The target is a tetratricopeptide repeat protein from Bacillaceae, possibly one domain of it: MTLEEESLLALKEKRYEEALAKLDQLLGYGVQNHEVMIGKLMCLMELNRYKEAQDFCESLLIHKDEHYYHYVHIYLTILFQTSQYQLLMNQVEQELESDLVPAEMKNSSSKLI

The starting design is an antibody Fv: VH: DVQLQESGPSLVKPSQTLSLTCSVTGDSNSKKAWSWIRKFPGNRLEYMGYVVSVFLGFYNPSLKSRISITRDTSKNQYYLDLNSVTTEDTATYYCANEDLEYWGQGTLVTVSA VL: DIVLTQSPATLSVTPGNSVSLSCRASQSLVYLLHWYQQKSHESPRLLIKYAYHKASGIPSRFRGRGRGTRFRLSINSVETEDFGMYFCQQALILLYTFGGGTKLEIK

The two are predicted to dock like this:
């Protein structure tokens, strides 16, 4: 089996320490696809390693690629799980001024109460 | 537009595994994640979890020891497996896209002896 | 978990009258709250996303409002096709949670 196949098998069997080690090897080889990124976040969060999950997720948020909104959603969840509510609120308000908000939400009427 | 349809057994015995399929049509597989939601008798909705890749996703903590959500990209299908069911798992099961904007028709699964 | 409390559990109304449904969150959602309608034997239908924004094809009589922990869905001049269940859903964090629902029924 390839290293990628081995990491996915470990994830499927919920062997998160082993999966994380294999995913980190893939990252070290330059394999940086969306599946590897999500797999690492899963492992860190399931292992309750939230500080590492937060740091890794923040590094992903620098690159506003096609998966950006999914990473933001995971990031907000990490902030909630770690009781960082002010940072959570700041991040949501920042995303209102950016591309996270659907185009219709950026209209002034969508912001009114 | 995306169309989703649930399929699987309508009756399952206690202690068995509930297995459902979600078939997706009308989209080029551009959606990043698909979700399972269930509605209990008494109209309570529960988000069960989602899948991003073959096995990548996050599960409701109340179910995580029993639940598996998987994807077959070649068939554009998503699967729910819920192990060791009891009568308390009797519900209507829905698949939906990431934003819960598109829902399947729902399938009632009854767990009884 | 973020808990959503909907009230009232049941709301009886004569068609033509207006109603307002409540959803309260256990912590601020900012505006990341959606509303769904579910009629008997149908799947949930998205009505309002992001507290205010009507989904495609939703009649103008439906209006969402609120921010923070308190949200409302208003239906002006209720029509007979509006009877059914209404759910709020938080969209702030994974995994999503739903309110317990409000049953809108004919008086």
């Amino acid at each position: 089996m390839t290293l990628e196949e081995e990491s996915l098998l470990a994830l499927k069997e919920k062997r998160y320490e082993e999966a994380l080690a294999k995913l980190d090897q893939l990252l070290g080889y330059g394999v940086q696809n969306h599946e590897v990124m999500i797999g690492k976040l899963m492992c860190l969060m399931e292992l309750n390693r939230y500080k590492e999950a937060q740091d890794f997720c923040e590094s992903l948020l620098i690159h506003k690629d096609e998966h950006y909104y999914h990473y933001v959603h995971i990031y907000l969840t990490i902030l909630f799980q770690t009781s960082q509510y002010q940072l959570l609120m700041n991040q949501v308000e920042q995303e209102l001024e950016s591309d996270l908000v659907p185009a219709e939400m950026k209209n002034s009427s969508s912001k009114l109460i | 537009d995306v169309q989703l349809q649930e399929s699987g057994p309508s009756l399952v015995k206690p202690s068995q595994t509930l297995s459902l399929t979600c078939s997706v049509t009308g989209d080029s597989n551009s959606k990043k994640a698909w979700s399972w939601i269930r509605k209990f008798p008494g109209n309570r909705l529960e988000y069960m979890g989602y899948v991003v890749s073959v096995f990548l996703g996050f599960y409701n903590p109340s179910l995580k020891s029993r639940i598996s959500i998987t994807r077959d990209t070649s068939k554009n299908q998503y699967y729910l497996d819920l192990n060791s069911v009891t009568t308390e798992d009797t519900a209507t099961y829905y698949c939906a896209n990431e934003d819960l904007e598109y829902w399947g028709q729902g399938t009632l699964v009854t767990v009884s002896a | 978990d973020i808990v959503l409390t909907q009230s009232p559990a049941t709301l009886s109304v004569t068609p033509g009258n207006s109603v307002s449904l409540s959803c309260r969150a256990s912590q601020s959602l900012v505006y990341l709250l959606h509303w769904y309608q579910q009629k008997s034997h149908e799947s949930p239908r998205l009505l309002i996303k992001y507290a205010y924004h009507k989904a495609s094809g939703i009649p103008s009589r439906f209006r969402g409002r609120g921010r923070g922990t308190r949200f409302r869905l208003s239906i002006n001049s209720v029509e007979t096709e509006d009877f059914g269940m209404y759910f709020c859903q938080q969209a702030l964090i994974l995994l999503y949670t739903f309110g317990g629902g409000t049953k809108l029924e004919i008086k």

Binder residues are marked HC (heavy chain) or LC (light chain) and numbered sequentially along each chain. Unmarked residues are the target's. All structures and outcomes here come from computer prediction, not from experiment.

The design lies across the target's helices. CDR-H2 reaches K12, E35, M42, M45, H70 and I74. CDR-L3 sits against H73, I74, T77, F80 and L88, while CDR-L1 meets the nonpolar M89, V92 and L96, and CDR-L2 touches the C-terminal stretch. This design is the first running best.

## Trial 1

What happens with HC K32→Y in CDR-H1 and HC F58→V in CDR-H2?

Result: The pair is predicted to impair binding. HC Y32 gains a hydrogen bond to E66 and packs against H67. However, HC F58 covered M42, M45 and I74, whereas valine only grazes M42, and the pose shifts. Uncovering this nonpolar patch may cost more than the tyrosine adds.

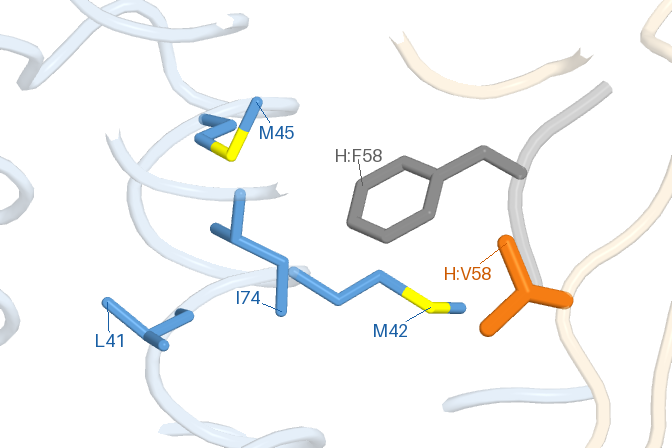
HC F58→V beside M42, M45 and I74, with the old side chain gray, the new one orange and target residues blue. These views use one predicted model apiece and draw its polar contacts as dashes; the discussion ignores those that don't recur across predictions.

## Trial 2

How does the design fare with HC V52→S in CDR-H2 and LC A91→Q in CDR-L3?

Result: It comes out behind in the prediction. Serine gives up the faint contacts of HC V52 with H34 and H70, and LC Q91 merely keeps the backbone hydrogen bond to H73. CDR-H2 rearranges its contacts, with HC F55 leaving K12 and HC F58 leaving I74. These indirect losses may explain the drop.

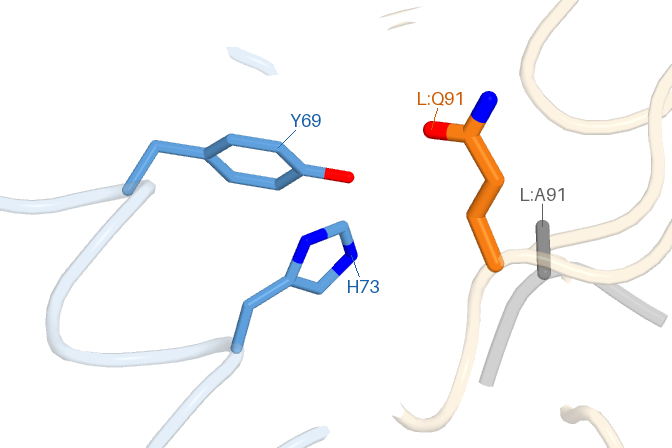
LC A91→Q near Y69 and H73.

## Trial 3

What follows from HC Y50→L and HC F55→E, both in CDR-H2?

Result: The variant scores far below the running best. HC Y50 packed against H70 and hydrogen-bonded to it, and HC F55 lay on K12. Leucine cannot form that side-chain bond, and glutamate replaces a broad ring with a charge. No reliable pose emerges, so the new contacts are unknown.

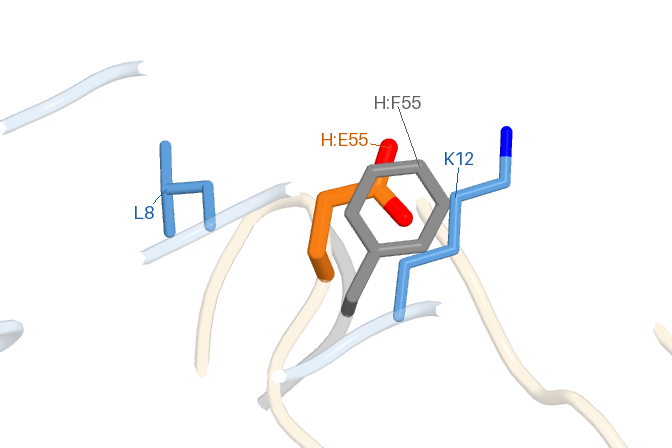
HC F55→E with L8 and K12.

## Trial 4

What is the effect of LC Y31→R in CDR-L1 with LC L94→I in CDR-L3?

Result: Together they are expected to enhance affinity, and both are carried forward. The pose shifts. LC I94 keeps leucine's packing on H73 and I74 and its backbone bond to T77, adding packing on T77 and a backbone bond to H73. LC R31 stays on L96 but loses M105. Isoleucine, branched close to the backbone, may fit this site more snugly, though neither edit is tested alone.

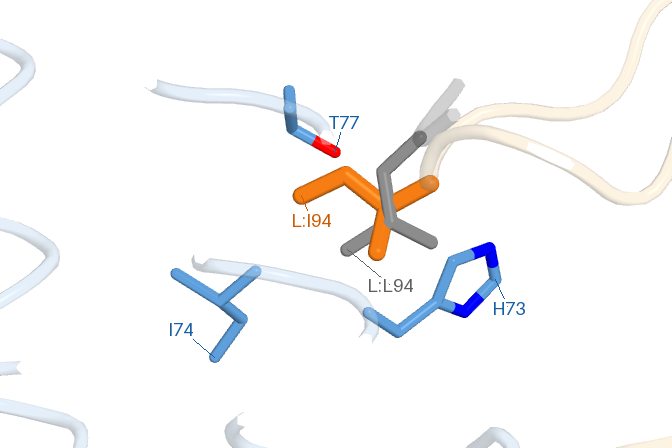
LC L94→I among H73, I74 and T77.

## Trial 5

Do LC Y50→Q in CDR-L2 and LC L92→M in CDR-L3 change the picture?

Result: They are predicted to be harmless, and the running best stands. LC Q50 trades packing on L112 for a hydrogen bond to its backbone. LC M92 keeps L88 and also reaches V92, so a flexible nonpolar chain seems an adequate substitute for leucine.

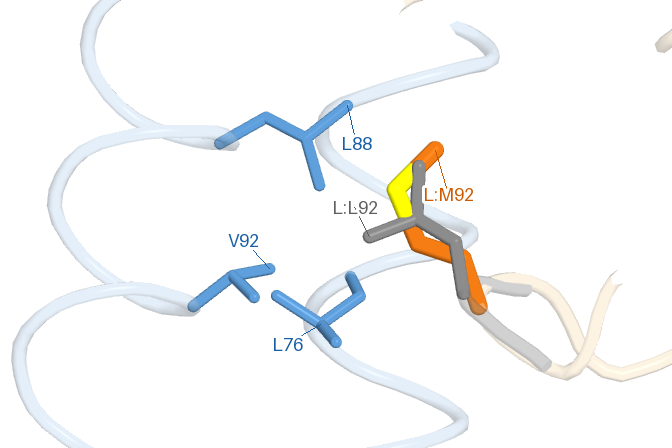
LC L92→M beside L76, L88 and V92.

## Trial 6

Where do HC F58→R and LC L92→V leave the design?

Result: It comes out far behind in the prediction. HC R58 forms a salt bridge with E46 and still touches M42, but loses M45 and I74. LC V92 moves from L88 to T77 and F80, and in the shifted pose HC Y50 loses H70. A new salt bridge may be poor compensation for disturbed nonpolar packing.

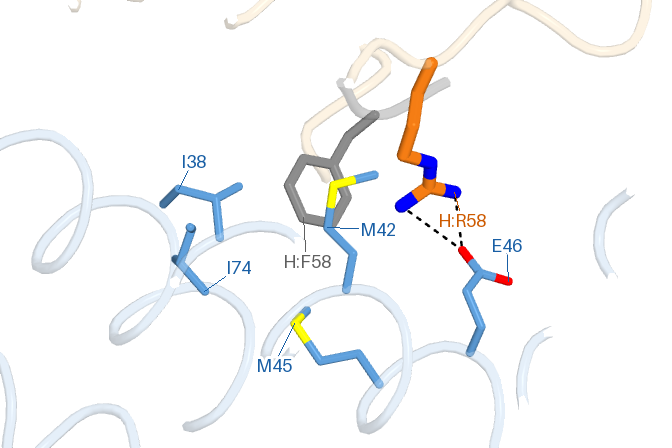
HC F58→R with M42, M45, E46 and I74.

## Trial 7

What comes of HC D99→R in CDR-H3 and LC I93→F in CDR-L3?

Result: They are expected to reduce affinity sharply. HC R99 touches Y69 where aspartate touched S110. LC F93 still packs on T77 and F80 but lacks isoleucine's backbone bond to H73, and HC K64 loses its backbone bond to K14. Either the bulkier ring or the reversed charge could be what shifts the pose.

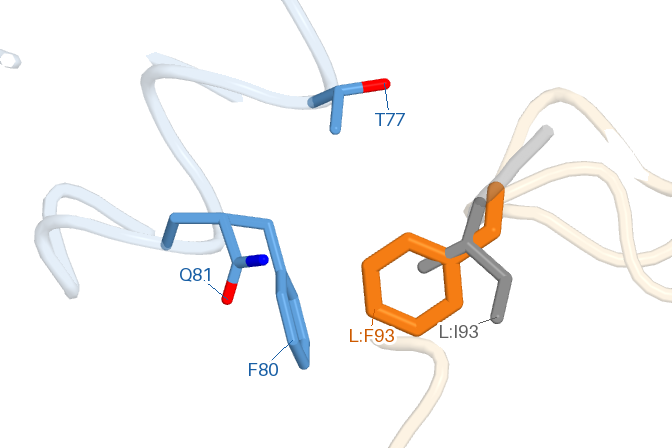
LC I93→F near T77, F80 and Q81, with the old binder laid onto the new pose.

## Trial 8

How does HC Y50→A with LC I94→N compare with the running best?

Result: This design scores far below it. The model cannot place the binder with confidence. Alanine removes the ring and hydroxyl available to H70, while asparagine puts a polar amide where isoleucine packed on H73, I74 and T77. Either loss could matter.

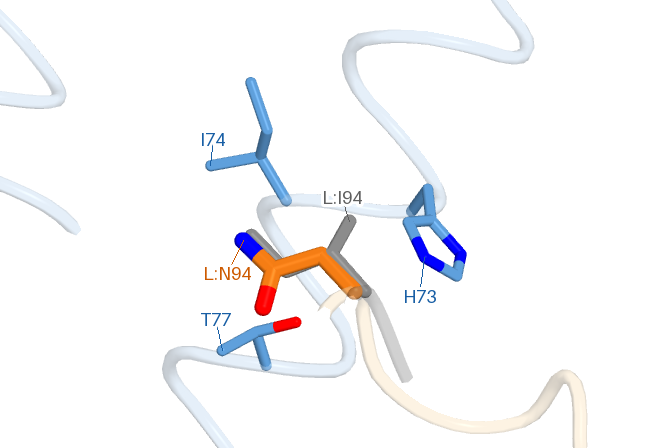
LC I94→N with H73, I74 and T77.

## Trial 9

What do LC V30→K and LC L32→M do in CDR-L1?

Result: They are predicted to be very harmful. LC K30 keeps M89 and V92 and gains a salt bridge with E93, but loses L96. LC M32 leaves V92 for I113, and LC S28 comes off M89. Thinner cover of this nonpolar helix face may contribute, though the contacts do not fully explain so large a fall.

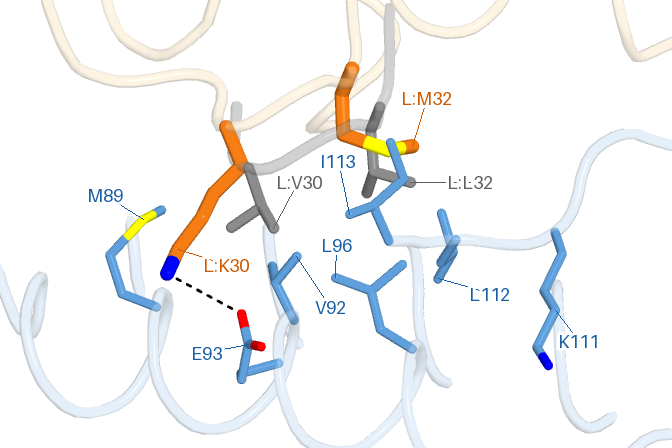
LC V30→K and LC L32→M around M89, V92, E93, L96 and I113.

## Trial 10

What if LC L92→V is paired with the framework edit LC K49→G?

Result: The design scores level with the running best, which is kept. LC K49 only brushed S108 and S109, so glycine gives up little, and LC V92 packs on L88 as leucine did. Valine is tolerated here, which points to HC F58→R as the likelier cause of the loss in trial 6.

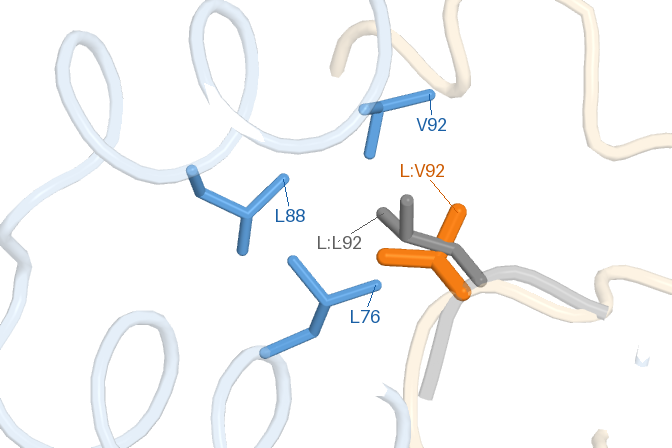
LC L92→V beside L76, L88 and V92.

## Trial 11

What is the outcome of HC D99→Y with LC I94→A?

Result: The pair is predicted to impair binding severely. LC A94 retains the backbone bonds to H73 and T77 but none of isoleucine's packing. HC Y99 leaves S110 and only skims Y69 and H70. As the pose shifts, HC Y50 loses H70 and HC F58 loses M45. Backbone bonds alone may be too little at LC 94, although the tyrosine could also be responsible.

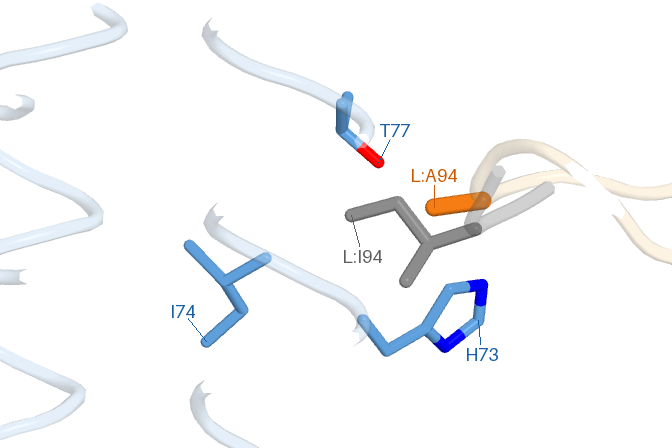
LC I94→A with H73, I74 and T77.

## Trial 12

How does CDR-L3 respond to LC L92→F and LC I94→Q?

Result: The variant falls far behind in the prediction. With no dependable pose, any explanation is tentative. Phenylalanine may crowd the site where leucine met L88, and polar glutamine may be a poor match for isoleucine's place against H73, I74 and T77.

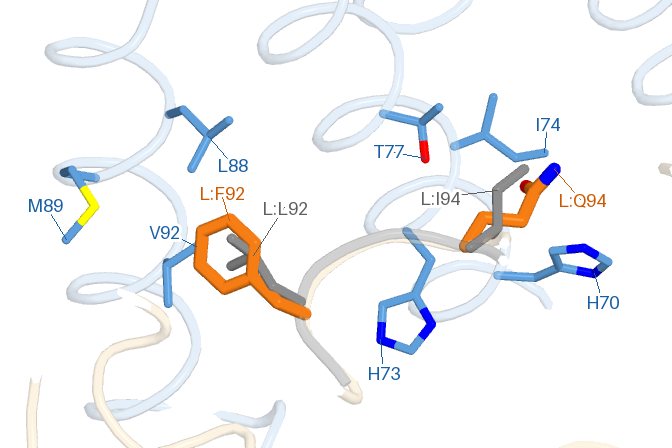
LC I94→Q and LC L92→F near H73, I74, T77 and L88.

## Trial 13

What happens with HC S53→K in CDR-H2 and HC E98→Y in CDR-H3?

Result: These edits are predicted to improve binding, and both join the running best. HC E98 hardly reached S110, but in the shifted pose HC Y98 packs on H70 and H73 and hydrogen-bonds to H73. Tyrosine suits histidines, offering both a flat ring and a polar group. HC K53 packs on E35 as serine did, without a salt bridge, though its charge may help. The contacts point to the tyrosine, but the edits are not separated.

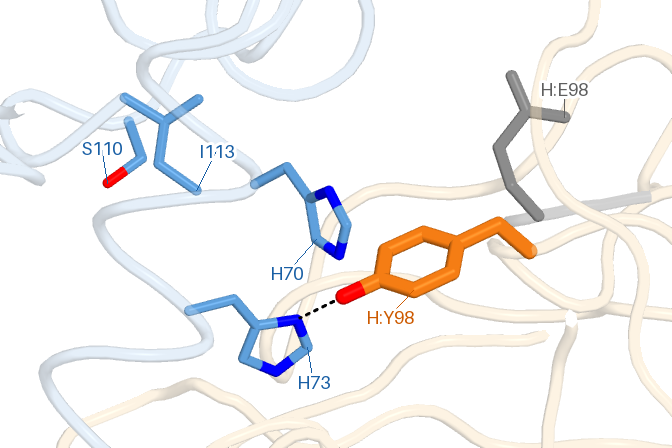
HC E98→Y with H70, H73 and S110.

## Trial 14

What is the effect of HC K32→L with LC Q27→V in CDR-L1?

Result: Predicted binding is about the same, so neither edit is kept. The pose shifts, and LC V27 packs on F80 as glutamine did. HC L32 gives up the salt bridge that lysine makes with E66 in the running best, which suggests that this bridge contributes little.

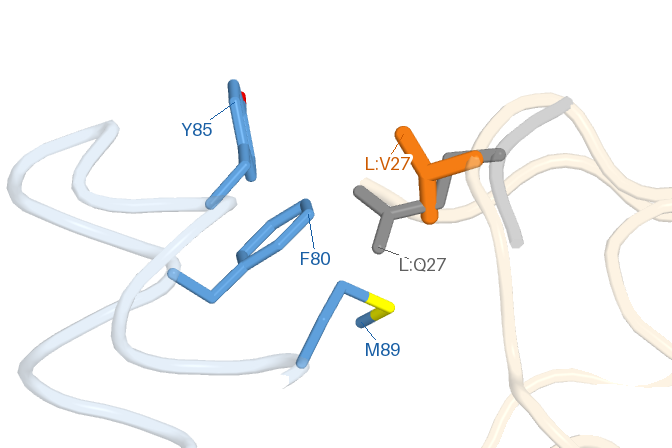
LC Q27→V near F80, Y85 and M89.

## Trial 15

How do HC F55→M and LC L32→Y fare?

Result: They are predicted to be harmless but bring no advance. HC M55 preserves the packing on L8 and K12, and LC Y32 preserves that on V92. HC F58 gains L41, while LC I93 loses its backbone bond to H73. Both edited sites appear to accept another sizeable side chain that covers the same surface.

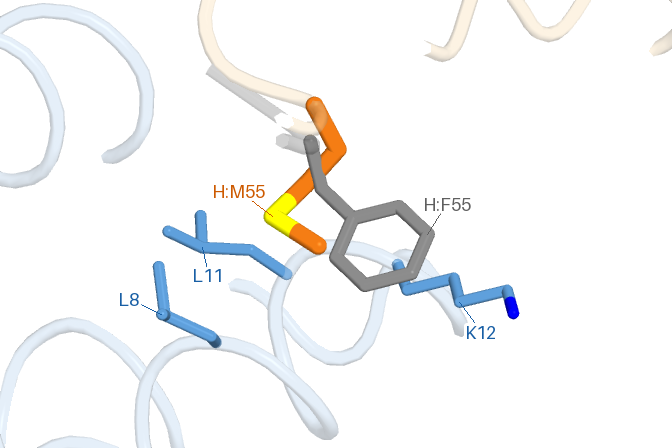
HC F55→M against L8, L11 and K12.

## Trial 16

What follows from HC K32→E and HC F55→Y?

Result: Expected affinity is essentially unchanged, and the running best stays. HC E32 loses the bridge to E66, again suggesting that it is dispensable. HC Y55 keeps K12 but not L8, and HC F58 trades M45 for I38. A ring resting on the lysine's hydrocarbon stem seems sufficient at HC 55.

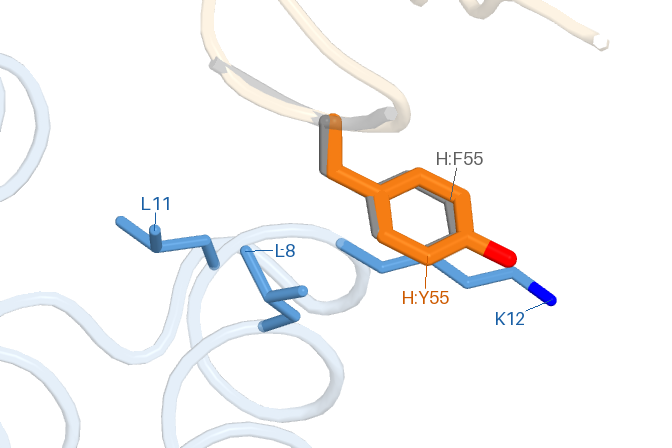
HC F55→Y against L8, L11 and K12.

## Trial 17

Where do HC Y50→R and the CDR-L2 edit LC H53→S lead?

Result: The design scores far below the running best. HC R50 still hydrogen-bonds to H70 but no longer packs on it, and LC S53 loses histidine's contacts with S108 and I113. HC Y98 also leaves H70, and HC F58 leaves M45 and I74. The ring at HC 50 may support the surrounding packing, though the serine could share the blame.

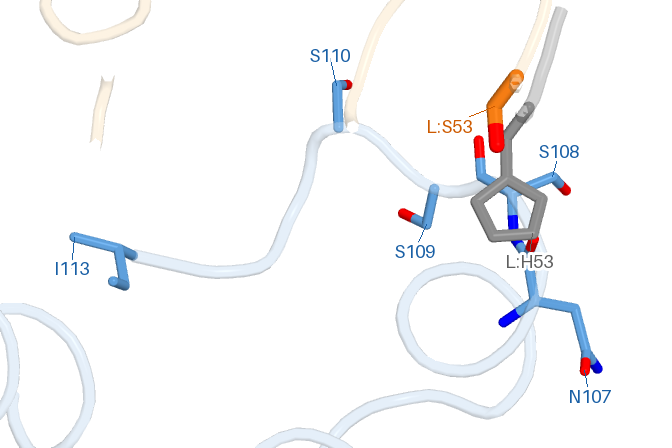
LC H53→S near S108, S109, S110 and I113.

## Trial 18

What comes of HC F58→I with HC Y98→H?

Result: The pair is expected to reduce affinity. The pose shifts, and HC I58 holds M42 but not M45 or I74. HC H98 leaves H70 and H73 for S109, losing the hydrogen bond. Both replacements are smaller and probably cannot span what the original rings covered.

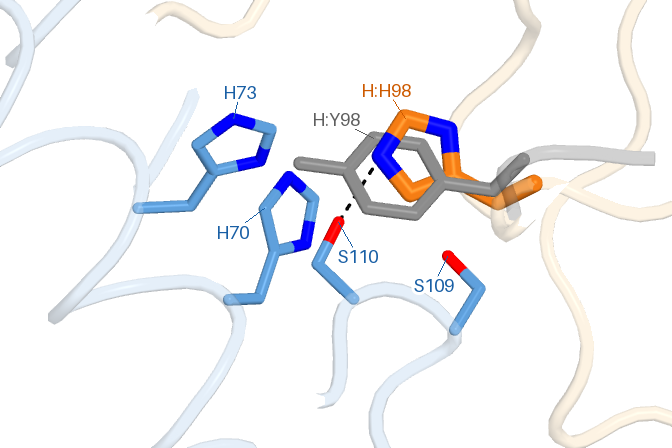
HC Y98→H with H70, H73, S109 and S110.

## What the target wants

The overall best is the design from trial 13, carrying LC Y31→R, LC L94→I, HC S53→K and HC E98→Y. It comes out far ahead of the start in the prediction, with a confidently modelled interface: VH: DVQLQESGPSLVKPSQTLSLTCSVTGDSNSKKAWSWIRKFPGNRLEYMGYVVKVFLGFYNPSLKSRISITRDTSKNQYYLDLNSVTTEDTATYYCANYDLEYWGQGTLVTVSA VL: DIVLTQSPATLSVTPGNSVSLSCRASQSLVRLLHWYQQKSHESPRLLIKYAYHKASGIPSRFRGRGRGTRFRLSINSVETEDFGMYFCQQALIILYTFGGGTKLEIK

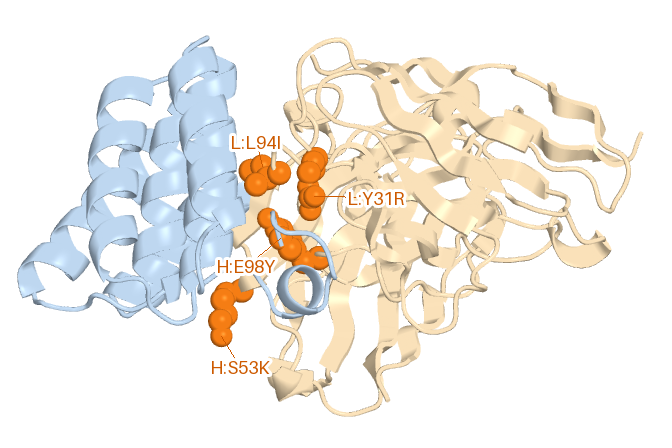
The final complex, with the target pale blue, the binder pale orange and the side chains that differ from the start as orange spheres.

Because edits came in pairs, preferences at single positions are inferences. The predictions favor close packing around H70, H73, I74 and T77: tyrosines at HC 50 and HC 98 for the histidines, and isoleucines at LC 93 and LC 94, whose backbones hydrogen-bond to H73 and T77. On either side, they favor phenylalanine at HC 58 over M42, M45 and I74, and valine at LC 30 on M89 and V92.

There is more freedom elsewhere. LC 92 accepts leucine, methionine or valine against L88, HC 55 accepts phenylalanine, methionine or tyrosine against K12, and HC 32 need not pair with E66.

The predictions argue against replacing the rings at HC 50 and HC 58, putting a small or polar residue at LC 94, and trading nonpolar packing for a salt bridge. Bulky replacements for HC D99 also appear only in designs that score far lower.